# Nanobody variants against a stress responsive A/B barrel protein

The target is a Bacteroidota protein containing a stress responsive A/B barrel domain.

Target sequence: MIKHIVFFRLLPGLREAGAADLLEEVSYQLGLLPALVPGILNFEICRNIAVDPKAADIVLVSEFTDTDALKAYQIHPAHLAFVEWNRNKCPKMAVADYEF

Starting nanobody (VHH), numbered sequentially along the chain: EVQLLESGGGEVQPGGSLRLSCAASGFTFSRSALSWYRQAPGKQREWVSVILPDGGTNYAESVKGRFTISRDNAKNTLYLQMSSLRAEDTAVYYCAKFGVDKIRGRIYWGQGTLVTVKP

A model of the two together, with the target as the first chain:
């Protein structure tokens, strides 16, 4: 199985007042994917609680059968639409994929 | 609190049929996408089917043409009609939905119902 972990961080300038509402909206839009993309085995979206200048804002932890399933998710039209919608809001900061 | 409770599992002969139900509460059922997963003994859990709020459905290739997912919004109940059952369909079946609480989005799982297809 593959664990796919993505760290998202708000663009600079969006970390002011209203940031919590924007993060809630990003989490909501990201959360539509388990219903739209077949084959997602686990999907957890968490607000990061770390106090650190390098901390992400949102953490996605997801699971897939294998790398082919992960690739199918990444190229799925619903995923691509989320990425484009999110590009100027809370883009991915880092990604980790590992076997388990 | 999101609650999902599966029922309708049991023993069945190869080629037989069975209907699973999932009683749901604690969320707006009619606006939710709902899924079935299954886990055979000693194997990883696998996705089986999904039904969207608009009625759109999708199925794993291994069950297409044999299983039908449906929902009854008036009863807050999800169904899986299984037919042409095979030994490989033996598994615990789980009702599932993705949901966001105040601080976390995750997949919510029922307790599962066992389906055994006798050899």
């Amino acid at each position: 199985m593959i664990k796919h972990i993505v760290f998202f961080r708000l663009l600079p300038g969006l970390r002011e007042a209203g940031a919590a509402d924007l993060l809630e909206e990003v989490s909501y839009q990201l959360g539509l994917l388990p219903a739209l993309v077949p084959g997602i085995l686990n999907f957890e979206i968490c607000r990061n609680i770390a106090v650190d200048p390098k901390a992400a804002d949102i953490v996605l932890v997801s699971e897939f059968t294998d790398t082919d399933a992960l690739k199918a998710y990444q190229i799925h039209p619903a995923h691509l639409a989320f990425v484009e919608w999110n590009r100027n809001k809370c883009p991915k900061m880092a990604v980790a994929d590992y076997e388990f | 609190e999101v609650q999902l409770l599966e029922s309708g599992g049991g023993e069945v002969q190869p080629g037989g049929s069975l209907r699973l139900s999932c009683a749901a509460s604690g969320f707006t059922f009619s606006r939710s996408a709902l899924s079935w997963y299954r886990q055979a003994p000693g194997k990883q859990r696998e996705w089986v089917s999904v039904i969207l709020p608009d009625g759109g459905t999708n199925y794993a290739e291994s069950v297409k043409g044999r299983f039908t997912i449906s929902r009854d919004n008036a009863k807050n109940t999800l169904y899986l009609q299984m037919s042409s059952l095979r030994a490989e369909d033996t598994a615990v079946y789980y009702c599932a939905k993705f949901g966001v609480d105040k601080i976390r989005g995750r997949i919510y799982w029922g307790q599962g119902t066992l389906v055994t297809v006798k050899p």

All structures here are predicted, and every binding outcome is computed from them rather than measured.

## CDR3 and the target strand around I45

Step 1 introduces F98T/G105Y into CDR3 of the starting design, where F98 lies against target G31, P34, F43 and I45, and G105 forms a backbone hydrogen bond with target I45. Predicted binding is weaker, and the variant has no reliable placement on the target. Loss of the phenyl ring from a nonpolar patch or crowding beside the strand could each be responsible.

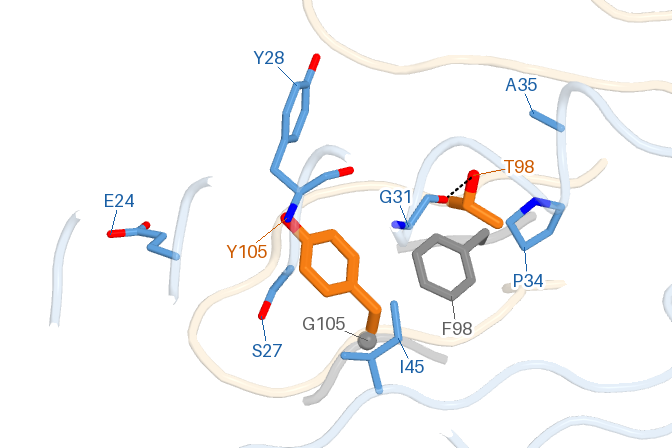
F98T/G105Y near target S27, P34 and I45, with old side chains in gray, new ones in orange and target residues in blue. Only one of the repeated predictions is pictured each time, with dashes for its possible hydrogen bonds; only those that persist from model to model count as bonds in the text.

Step 2, V50I/G105R, alters the same glycine together with CDR2 residue V50, which only grazes target A35. Computed binding goes down. The bound arrangement is uncertain, and although both mutations add bulk near the target, their effects cannot be separated.

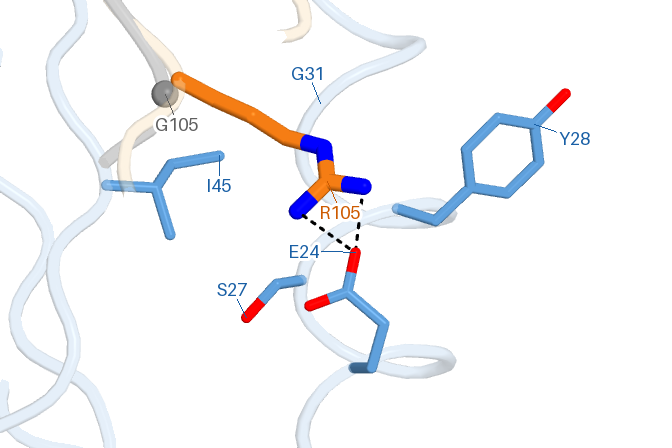
G105R beside target E24, S27, Y28 and I45.

In step 3, I103L/G105A replaces the strand-bonded glycine and an isoleucine in marginal contact with target I45, C46 and R47. The result is a predicted loss, with no dependable model of the complex. Even a methyl group may be unwelcome at binder position 105, though the altered branching at 103 could also contribute.

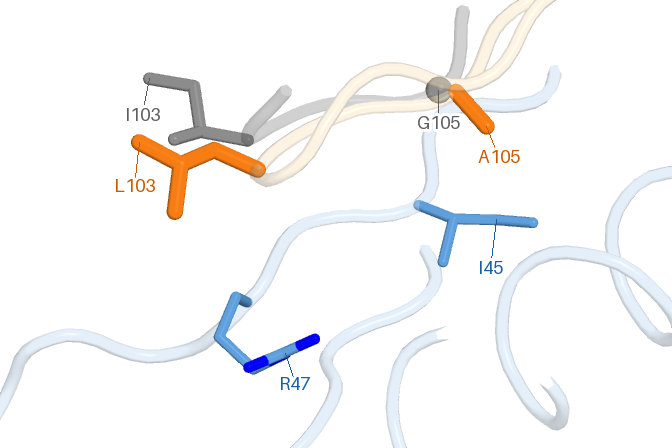
I103L/G105A with target I45 and R47.

Step 4 tests V50E/F98W, changing the valine near target A35 and the phenylalanine that covers target P34 and F43. Predicted binding is much weaker, and the binding geometry is unresolved. Plausibly the indole is too large for this patch, or the carboxylate is poorly suited to its nonpolar surroundings.

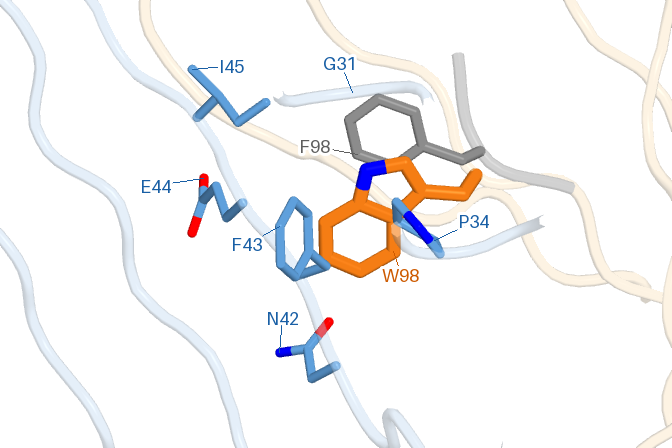
F98W, overlaid on the earlier design's pose, among target G31, P34, F43 and I45.

Step 5, F98H/I107S, pairs another replacement of that phenylalanine with one at I107, which rests against target N42 and F43. The pair is expected to reduce affinity. No trustworthy contacts can be assigned, but both mutations make hydrophobic side chains polar, which probably weakens packing along the strand.

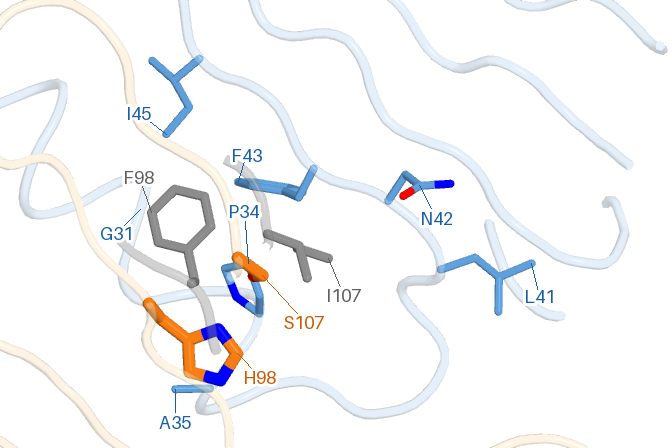
F98H/I107S near target P34, N42, F43 and I45.

Step 6 makes the single mutation R106V, at a residue that only brushes target F43 and E44. Computed binding drops sharply and no convincing pose emerges, so the starting design remains the current lead. The sparse contacts do not explain so large an effect; the arginine may support the loop's shape or complement the charge of target E44 from a distance.

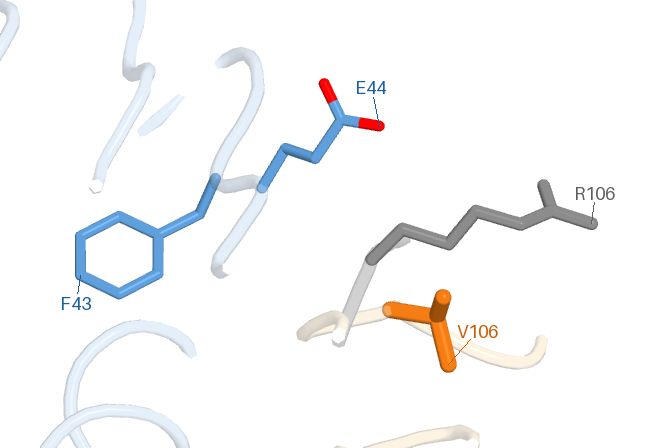
R106V beside target F43 and E44.

In step 7, R104S/I107M removes an arginine that contacts target E44 and C46, forming a salt bridge with the former, and exchanges the isoleucine lying on target N42 and F43. Predicted binding is much stronger, and this variant becomes the current lead. S104 makes only glancing contact with target I45 and R47, while M107 retains the isoleucine's partners and adds a backbone hydrogen bond to target F43.

Elsewhere in the binder, A33 eases away from target A35, and I103 now packs against target L23 and E24 and hydrogen-bonds through its backbone to target S27. CDR3 appears to settle into a fit that outweighs the lost salt bridge, although neither mutation can be credited alone.

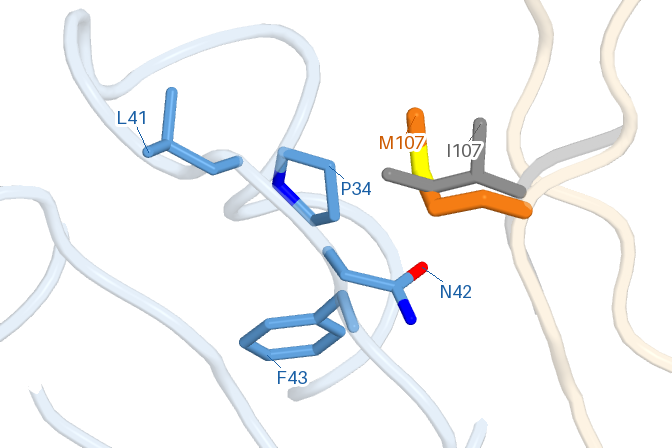
I107M with target P34, L41, N42 and F43.

## Position 103 and the CDR1 and CDR2 periphery

Step 8 applies I103Y to the current lead, in which the isoleucine sits among target L23, E24, R47 and I58. A large predicted loss follows. The tyrosine keeps the backbone bond to target S27 and most of the packing, but reaches target A20 and no longer meets I58. This suggests that the space between helix and sheet suits a compact aliphatic group better than a long, polar-tipped ring.

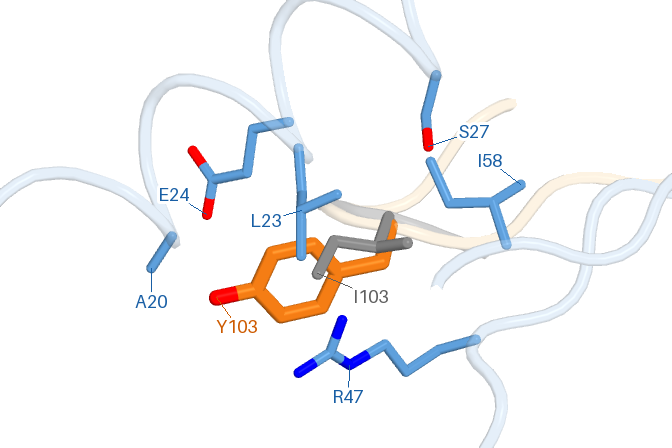
I103Y among target A20, L23, E24, R47 and I58.

Step 9, A33S, adds a hydroxyl to a CDR1 residue at the fringe of target A35. Predicted binding is essentially unchanged, and the mutation is not carried forward. Serine makes the same faint contact, so the hydroxyl seems to find neither a partner nor an obstacle.

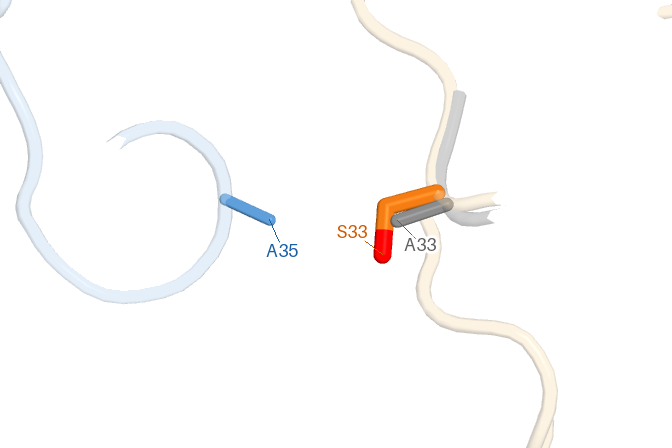
A33S next to target A35.

Step 10 places G56S in CDR2, where the glycine has no persistent contact with the target. Computed binding stays about level, and the current lead is retained. The serine is equally uninvolved, as expected for a position outside the interface.

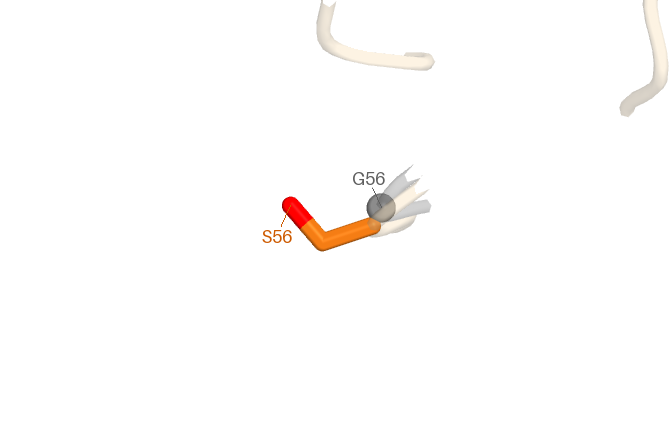
G56S, with no target residue near enough to be drawn.

## CDR3 between the target helix and sheet

In step 11, K102G removes a lysine side chain that lies against E24 on the target helix. Predicted binding is improved, and K102G joins R104S/I107M in the current lead. The glycine only skims target E24 and S27, so added contact does not account for the gain. Its backbone freedom may instead let the loop turn with less strain ahead of I103.

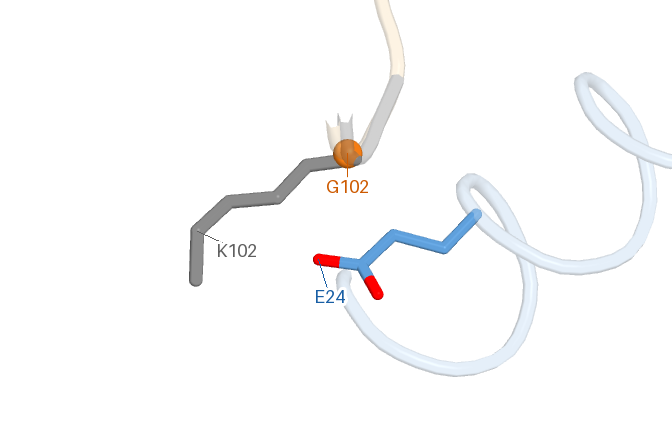
K102G beside target E24.

Step 12 tests G105R alone, at the glycine whose backbone pairs with target I45. Computed binding goes down. The arginine preserves that bond, forms a salt bridge with target E24 and contacts target S27, Y28 and I45, while binder A33 and R106 gain contact with target A35 and E44, respectively. However, binder I103 loses its packing against target L23 and E24 and its bond to S27. The new side chain apparently displaces interactions worth more than those it brings.

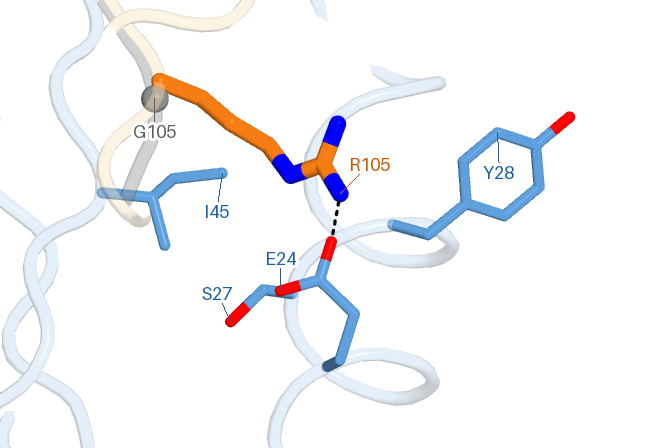
G105R with target E24, S27, Y28 and I45.

Step 13, N58D/S104Q, changes two lightly engaged binder residues, N58 near target P38 and S104 near target I45 and R47. Predicted binding is reduced. D58 remains marginal, Q104 leans on target R47, and binder L52 gains contact with target L36. These additions do not explain the decline, which might reflect the new charge at 58 or a preference for a small residue at 104.

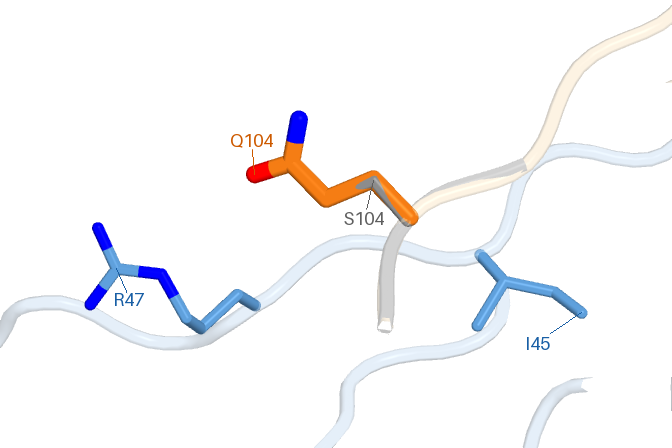
S104Q near target I45 and R47.

Step 14 introduces F98N/G105Y, replacing the ring that covers target G31, P34, F43 and I45 along with the glycine paired to the strand. The predicted loss is large, and the nanobody cannot be placed with confidence. As in step 1, a small polar residue at 98 and a bulky one at 105 are both plausible causes.

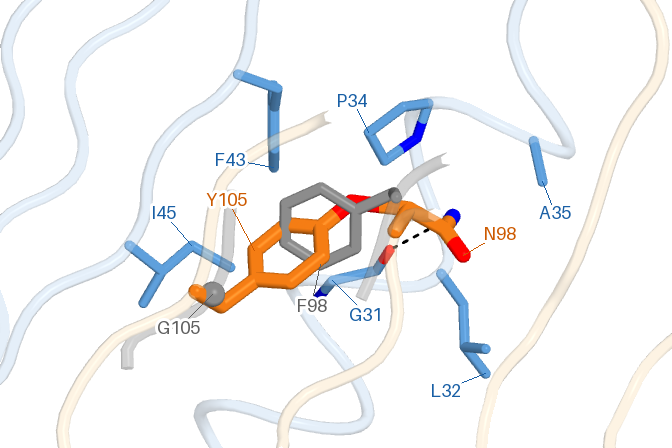
F98N/G105Y among target G31, P34, F43 and I45.

In step 15, D101E/S104H lengthens an aspartate with no stable target contact and enlarges the serine at the edge of target I45 and R47. Predicted binding is weaker. E101 stays unengaged, H104 just reaches target I45 and C46, and binder L52 picks up target L36, but M107 loses its backbone bond to target F43. A larger residue at 104 may disturb the strand pairing, although D101E cannot be excluded.

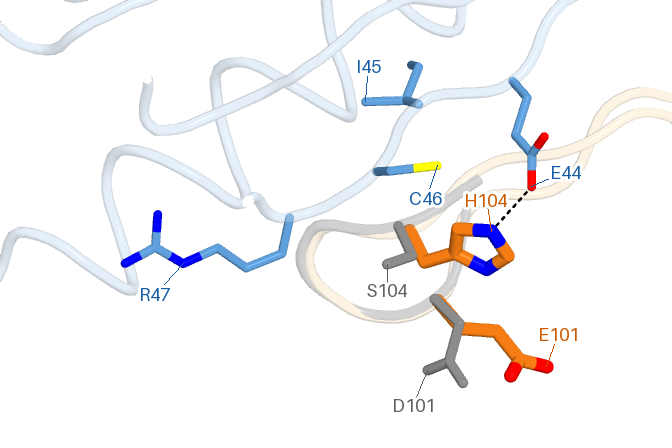
D101E/S104H with target E44, I45, C46 and R47.

Step 16, I103Y/G105N, alters both the isoleucine lodged between target L23 and I58 and the glycine bonded to target I45. Computed binding falls steeply, leaving no well-defined complex. I103Y alone is similarly costly in step 8, so the asparagine's share is unknown.

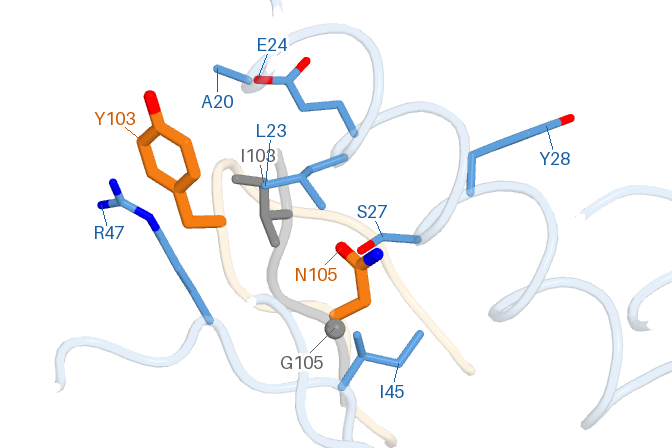
I103Y/G105N, superimposed on the earlier design's pose, near target L23, E24, S27 and I45.

Step 17 tests I103Y/M107R, changing the same isoleucine and the methionine that lies along target N42 and F43. This combination is expected to reduce affinity greatly, and its orientation on the target is uncertain. The tyrosine could suffice as an explanation, though a charged side chain may also be a poor substitute for methionine's nonpolar packing.

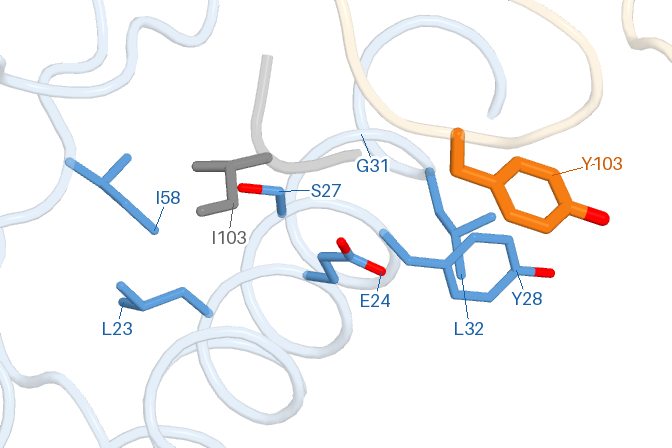
I103Y, overlaid on the earlier design's pose, with target L23, E24, S27 and I58.

## The interface rim at target P38 and E24

Step 18 makes N58F, at the CDR2 asparagine that lightly touches target P38. Predicted binding is greatly reduced. The phenylalanine finds no lasting target contact, while binder L52 gains one with target L36. The contacts offer no clear reason for a loss of this size.

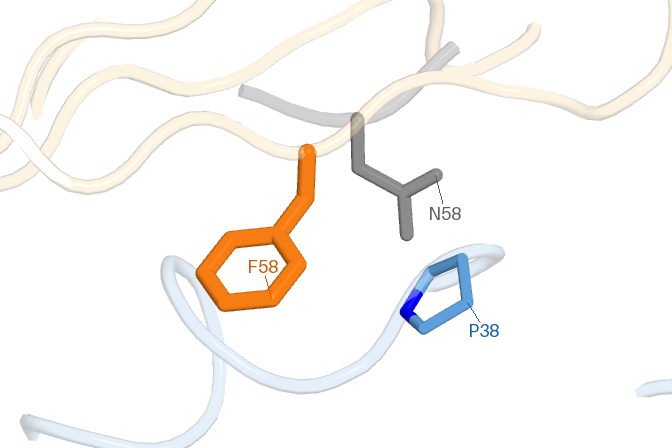
N58F near target P38.

Step 19, G102N, restores a side chain at the glycine bordering target E24 and S27. Computed binding goes down markedly, and no reliable pose is obtained. Both lysine and the smaller asparagine fare worse than glycine here, which suggests a backbone conformation that glycine adopts most easily.

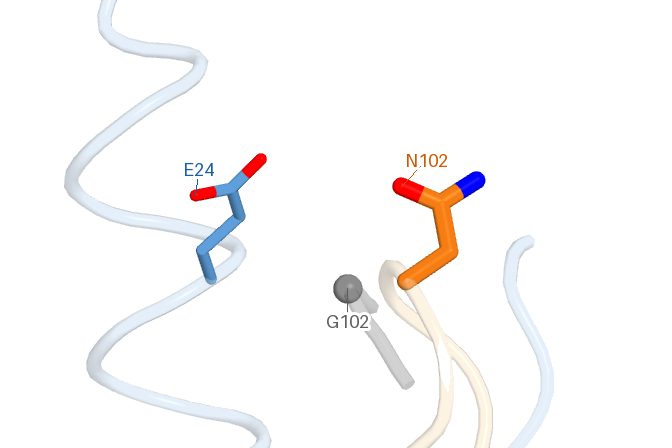
G102N beside target E24.

## The interface as a whole

The best design is the step 11 variant, K102G/R104S/I107M, which has a confidently modelled interface and much stronger predicted binding than the starting nanobody.

Its sequence: EVQLLESGGGEVQPGGSLRLSCAASGFTFSRSALSWYRQAPGKQREWVSVILPDGGTNYAESVKGRFTISRDNAKNTLYLQMSSLRAEDTAVYYCAKFGVDGISGRMYWGQGTLVTVKP

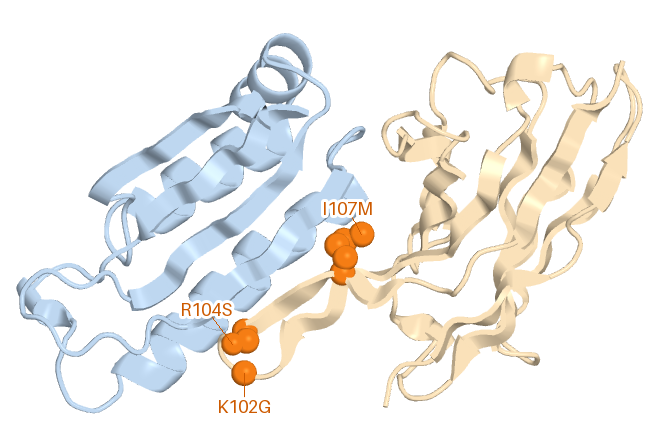
The whole final complex, with the target in pale blue, the binder in pale orange and side chains that differ from the start as orange spheres.

The predictions favor a CDR3 that pairs with the target strand while anchoring hydrophobic side chains beside it. Binder G105 and M107 form backbone hydrogen bonds with target I45 and F43, respectively, and M107 also packs against target N42 and F43. The phenyl ring of F98 covers target G31, P34, F43 and I45, and the aliphatic I103 sits among target L23, E24, R47 and I58, with its backbone bonded to S27.

Outside CDR3, binder V50 and L52 meet target A35. In the framework, Y37 and R45 hydrogen-bond to the backbones of target I40 and L41, while W47 and Q44 contact target P38 and M1. These framework positions are not varied, so their preferences remain untested.

For predicted affinity, the favored combination is phenylalanine at 98, glycine at 102 and 105, isoleucine at 103, serine at 104 together with methionine at 107, and the original N58 and R106. Serine at 33 or 56 makes little difference. Single mutations argue against tyrosine at 103, arginine at 105, asparagine or lysine at 102, valine at 106 and phenylalanine at 58. Polar or larger residues at 98, polar or charged ones at 107 and bulkier ones at 104 also appear unfavorable, though that evidence comes only from paired mutations. Overall, the predictions favor preserving the fit of CDR3 between helix and strand over adding salt bridges or side-chain bulk.